# A nanobody against an arginine and phenylalanine surface of a DUF3303 protein

Arginine calls for polar partners, while phenylalanine is best covered by nonpolar ones. This site on a DUF3303 domain-containing protein from Frankiaceae sets both along a helix and its adjoining loop, so a binder must meet the two demands within a small area. All structures and binding outcomes here come from computation, not measurement.

Target sequence: MATYILCHRHEPAECRFAFAAWRGFDSPLRHGRALASCGRNGQAADARHTIFWTVEAADASAALGYLPAYLTSRTEVVHVAEVPIP

Starting nanobody: QVQLVESGGGLAKPGGSLRLSCVATGTVSSSSIMGWYRQAPGKDRELVAEIDGDGDPLYADSVKGRFTISRDDAKNAVYLQMSDLKSEDTAVYYCNIDVSQTLQEFFSGYNYWGQGTRVTVSS

Residues are numbered sequentially along each chain, not by an antibody scheme. At the start, binder E50 forms salt bridges with target R16 and R23, binder D52 pairs with R16, and binder D98 with R23. Binder L58 lies against target F17, and binder F106 and F107 against target F19. Every swap is in the binder, and each trial is built on and compared with the template, the best design so far.

## The contacts with target F17 and F19

Trial 1, L58Y+F106V, is far inferior by the score. L58 in CDR2 covers target F17 and F106 in CDR3 covers target F19, but the variant has no reliable pose. Valine may be too short to replace the ring, or tyrosine too bulky for the leucine's place.

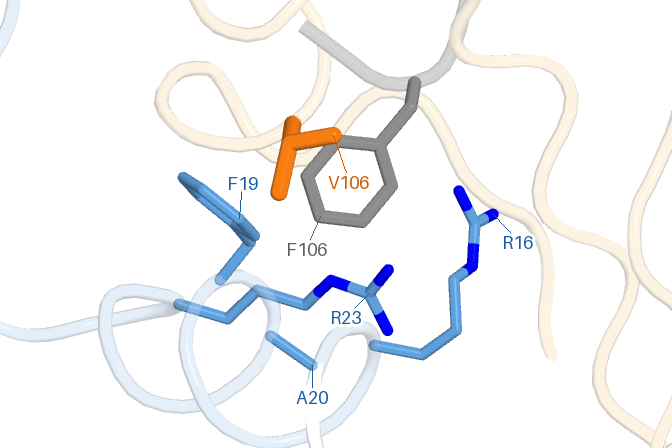
F106V near target R16, F19, A20 and R23, with the old side chain gray, the new one orange and target residues blue. Throughout, dashed lines are the polar contacts of just the one model drawn; some don't hold up in repeat predictions, and the text doesn't count them.

Trial 2, L58F+F106W, gives a poorer predicted binder. F58 still meets target F17, and W106 keeps target F19 while also reaching target R40. These contacts do not explain the loss, but they show that larger aromatics need not bring a gain.

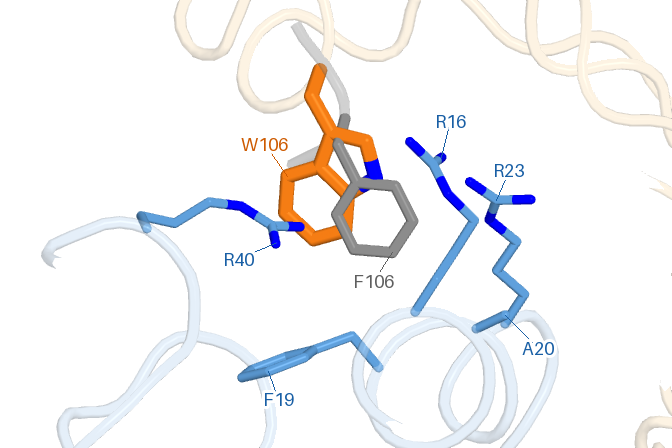
F106W with target R16, F19, A20, R23 and R40.

For trial 3, P57L+L58W+D98S, the predicted effect is strongly negative, and no dependable pose emerges. CDR2's P57 has no lasting target contact in the template, although proline can constrain a loop. The other swaps put a large ring where leucine meets target F17 and remove the CDR3 charge that pairs with target R23. Any of the three could be responsible.

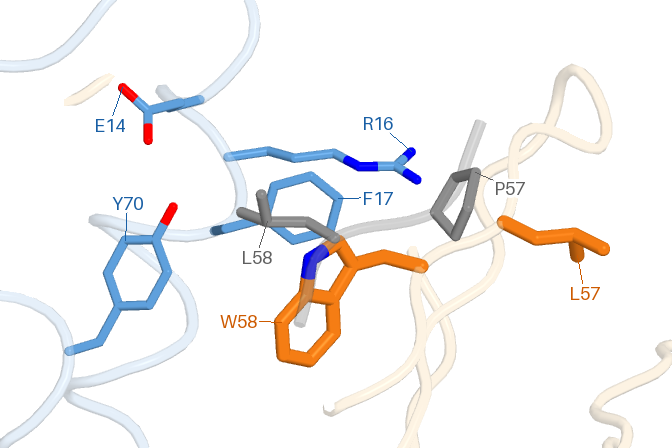
L58W and P57L beside target E14, R16, F17 and Y70.

## Around target R16 and R23

Trial 4, I33W+E50D, is predicted to improve binding. In CDR1, tryptophan takes over isoleucine's contact with target R16, offering a broad face of the kind arginine often lies against. In CDR2, the shorter D50 gives up the salt bridge to target R23 but keeps the one to R16, packing against it and target F17. Binder D52 and L58 also come to rest on R16, and binder D56 gains a backbone hydrogen bond with it. A closer enclosure of this arginine may explain the gain, and both swaps enter the template.

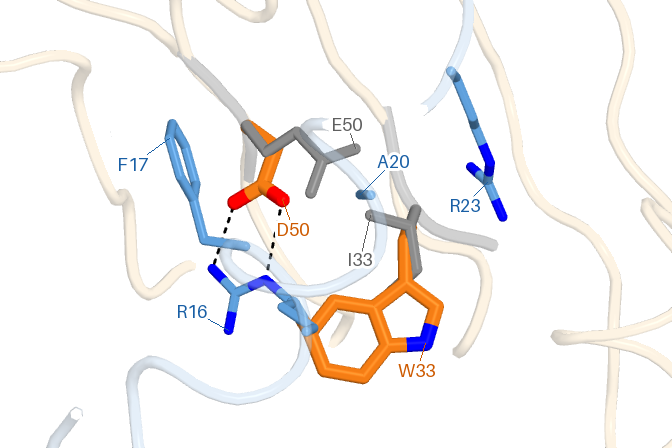
E50D and I33W with target R16, F17, A20 and R23.

Trial 5, D52L+F106L, yields a much poorer predicted binder, with no trustworthy pose. Leucine cannot reproduce the salt bridge from D52 to target R16, and it replaces the flat ring on target F19 with a branched side chain. Either loss could be costly.

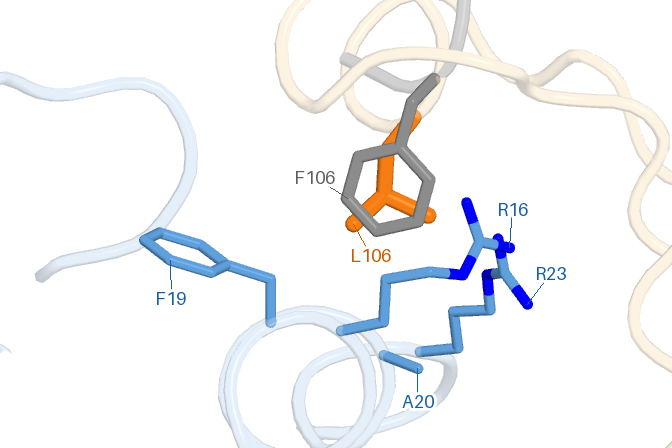
F106L near target R16, F19, A20 and R23.

With Y59H+N111L in trial 6, the modelled interface deteriorates sharply and its placement becomes uncertain. In the template, Y59 of CDR2 only grazes target F17, while N111 of CDR3 sits against target R23. Leucine may be a poor neighbor for that charge, though histidine could also disturb CDR2.

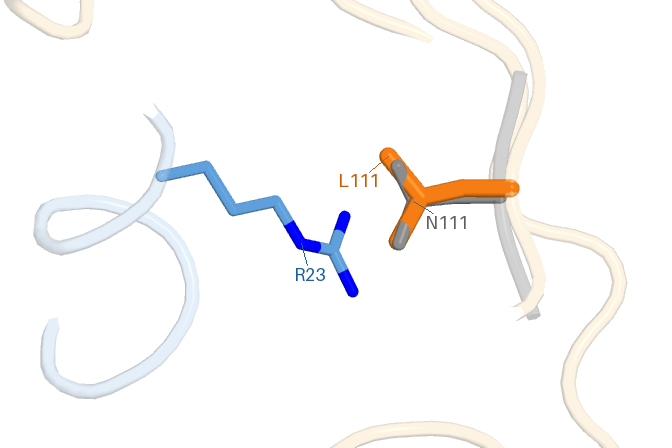
N111L beside target R23, with the variant laid onto the earlier design's pose.

Trial 7, D50N+F107L, is superior by the score. N50 trades the salt bridge to target R16 for a hydrogen bond and stays against target F17. L107 loses the steady contact that phenylalanine made with target F19. Fewer contacts hardly explain a gain, but a neutral amide may be easier to bury beside F17 than a carboxylate. Both swaps are carried forward.

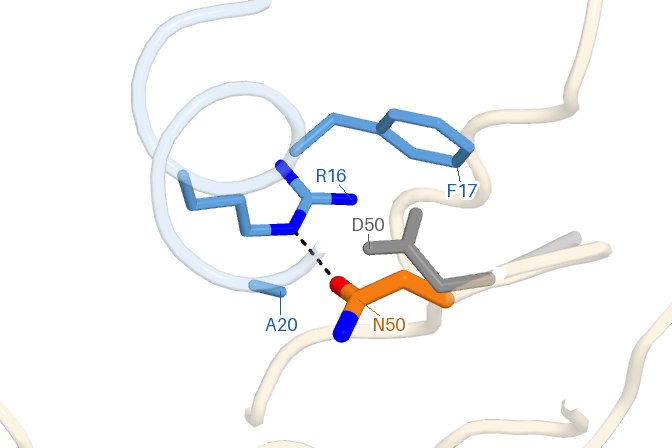
D50N with target R16, F17 and A20.

Trial 8, N50E+N111D, is predicted to impair binding severely. E50 restores a salt bridge to target R16 and still touches target F17, while D111 lies against target R23, as asparagine did, without forming a salt bridge. Two more acids near binder D52 and D98 may cost more in repulsion and lost hydration than they return.

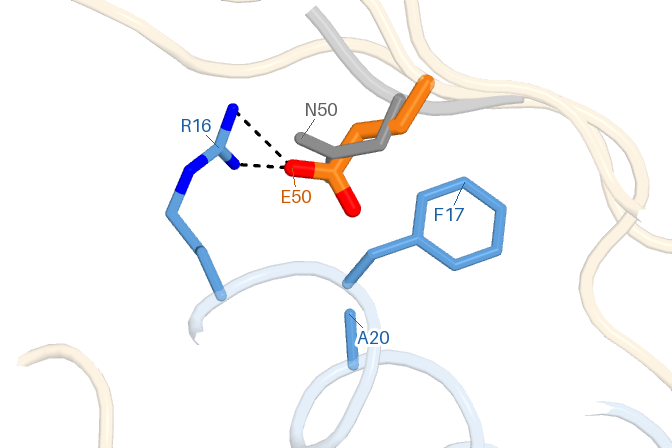
N50E with target R16, F17 and A20.

## The loops at the edge of the site

Trial 9, G55L+Q101R+T102S, produces a better predicted binder. None of the old residues has a steady target contact. Now L55 in CDR2 reaches target A13, a small nonpolar partner, while R101 and S102 in CDR3 just brush target R16. Elsewhere, binder W33 adds target A20, binder F106 gains a backbone hydrogen bond with target R23, and binder L107 settles on target F19. The benefit may come from the new leucine contact or a reseated CDR3, and all three swaps join the template.

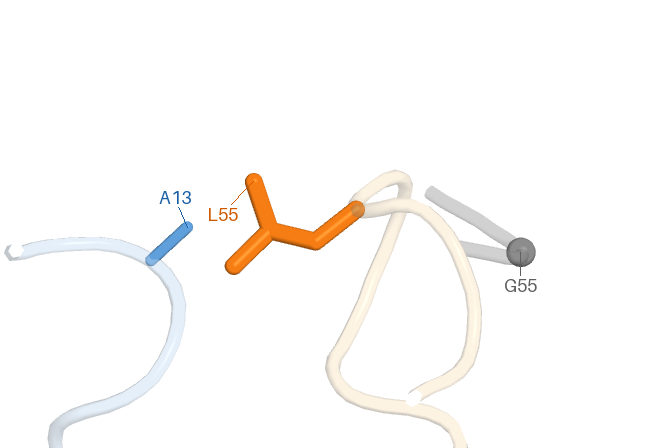
G55L beside target A13, with the old binder laid onto the new pose.

The predicted effect of trial 10, S31D+S108A, is negative. Neither the CDR1 position nor the CDR3 position holds a target contact before or after. Yet binder D52 no longer packs against target R16, and binder L55 leaves target A13, which suggests an indirect shift in the loops or the pose.

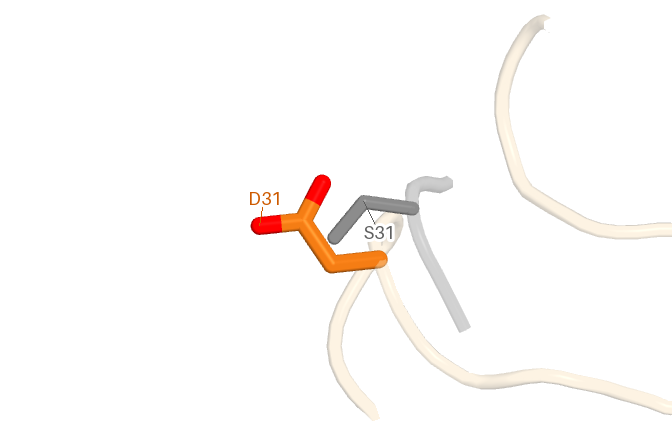
S31D, with no target residue close enough to be drawn.

Trial 11, W33Q+L103R, is inferior by the score. Q33 keeps target R16 but loses tryptophan's reach to target A20. In the template, L103 of CDR3 rests on target C15 and C38, a nonpolar patch that arginine fails to hold. Binder D98 gains packing on target R23, but contacts with target A13, E14 and D26 slip. Both swaps exchange hydrophobic surface for polar groups, a plausible cause.

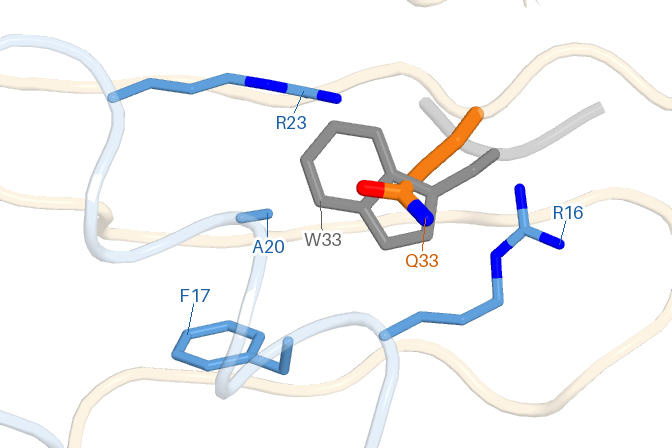
W33Q with target R16, F17, A20 and R23.

## CDR3 and its neighbors on the target

In trial 12, N96I+N111Y, the modelled interface deteriorates greatly, leaving no credible pose. Both CDR3 asparagines meet target R23 in the template, N96 through a hydrogen bond. Isoleucine's side chain cannot make that bond, and tyrosine may crowd the arginine.

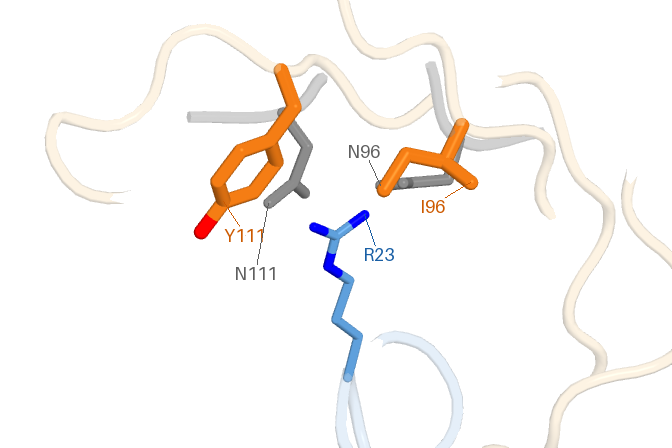
N111Y and N96I around target R23, with the variant laid onto the earlier design's pose.

Trial 13, S102G+L103V, is a poorer predicted binder than the template. G102 loses serine's light touch on target R16, and the shorter V103 reaches target C15 but not C38. Binder D98 gains packing on target R23, while binder L55 leaves target A13 and binder D61 loses its hydrogen bond to target S73. Leucine's length may be needed to span both cysteines, though glycine could also loosen the loop.

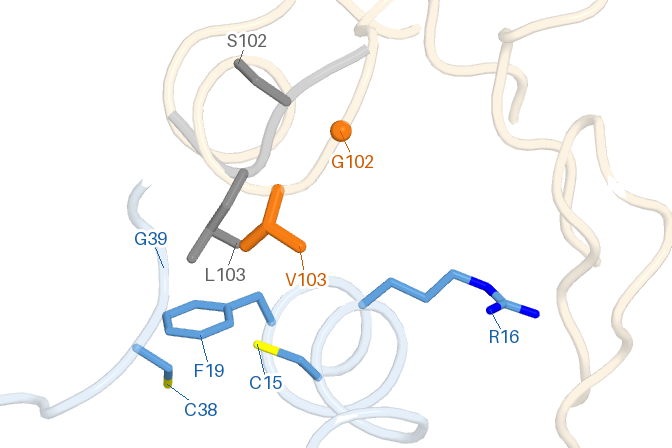
L103V and S102G near target C15, R16, F19, C38 and G39.

Trial 14, N96G+F106Y, has a strongly negative predicted effect. Glycine removes the hydrogen bond to target R23. By now F106 touches target R16, F19, A20 and R23; tyrosine keeps all but R16 and adds a hydrogen bond to the A20 backbone. Binder L55 also loses target A13. The new bond evidently does not offset the rest.

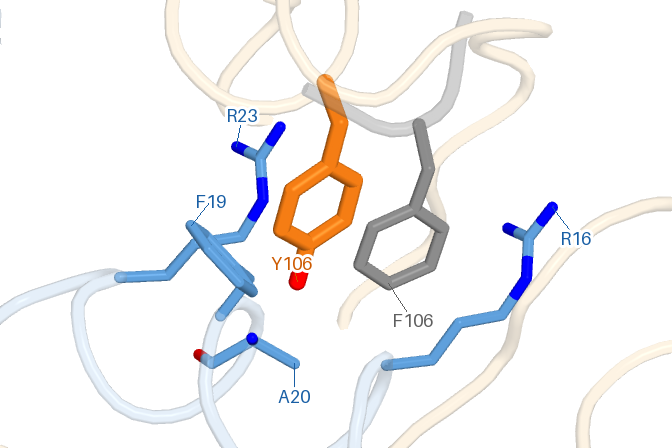
F106Y with target R16, F19, A20 and R23.

By the score, trial 15, N50R+L103T+F106L, is far inferior, and its pose is unresolved. The template's N50 now simply packs on target F17, and arginine there would bring positive charge close to target R16. Threonine offers less nonpolar surface to target C15 and C38, and leucine removes the central ring at 106. Their separate effects are unknown.

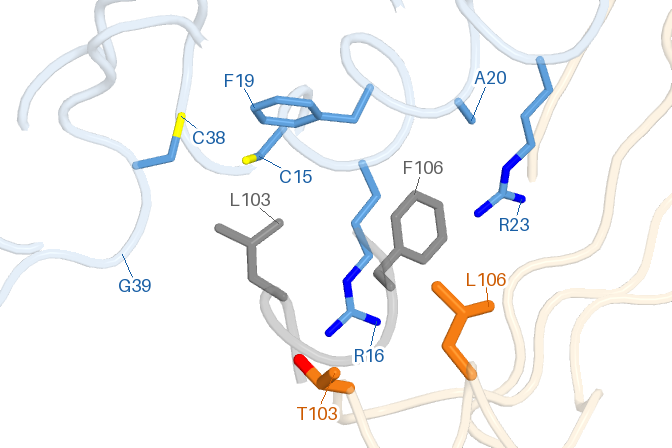
L103T and F106L near target C15, R16, F19, A20, R23, C38 and G39, with the variant laid onto the earlier design's pose.

Trial 16, N50W+F106Y+G109Y, is predicted to impair binding greatly. W50 extends from target F17 to A20 and R23. Y106 hydrogen-bonds to the backbone of target R16 and A20, but stops packing on them and loses the backbone bond with R23. CDR3 position 109 makes no steady contact as either glycine or tyrosine. Binder D98 gains packing on R23, while binder W33 loses its packing on A20 and binder D52 its packing on R16, suggesting that the added bulk displaces useful contacts.

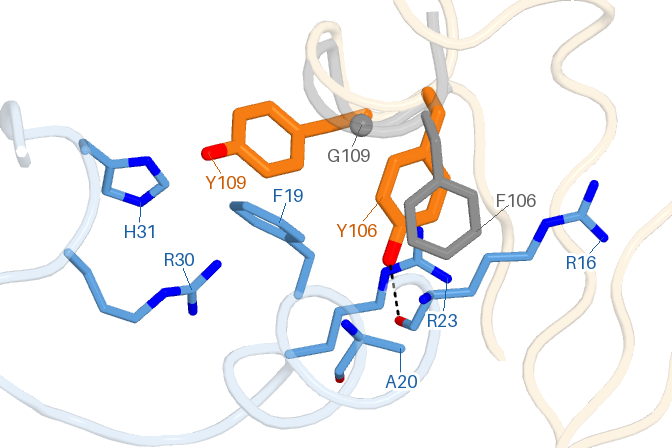
F106Y and G109Y with target R16, F19, A20, R23, R30 and H31.

## What the target asks of a binder

The best design is the template from trial 9, carrying I33W+E50N+G55L+Q101R+T102S+F107L. It is a far better predicted binder than the start, and its interface is modelled with confidence.

Final nanobody: QVQLVESGGGLAKPGGSLRLSCVATGTVSSSSWMGWYRQAPGKDRELVANIDGDLDPLYADSVKGRFTISRDDAKNAVYLQMSDLKSEDTAVYYCNIDVSRSLQEFLSGYNYWGQGTRVTVSS

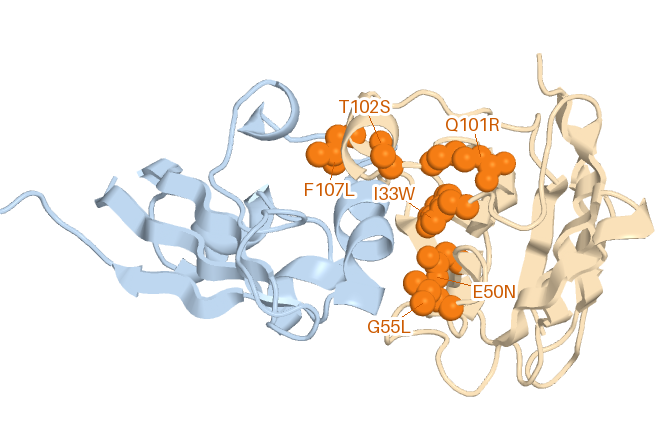
The final complex, with the target pale blue, the binder pale orange and side chains that differ from the start as orange spheres.

Because swaps always come in groups, preferences at single positions remain inferences. The predictions favor enclosing target R16 with a broad aromatic at binder 33 and an acid at 52, with a compact, neutral amide at 50 beside target F17. Around target R23, they favor keeping binder N96, D98 and N111. Phenylalanine at binder 106 spans both arginines, F19 and A20, and every trial that replaces it fares worse. Leucines suit the nonpolar spots: binder 55 on target A13, 58 on F17, 103 on C15 and C38, and 107 on F19.

The framework contributes too, though no trial varies these contacts. Binder Y37, L47 and W113 meet the target from F17 to R23, binder D44 and R45 hold the target's G24 to D26 loop, and binder D61 pairs with target S73 and R74.

The predictions argue against aromatics at 58, long or bulky residues at 50, shorter or polar residues at 103, and adding acids simply because the target displays arginines.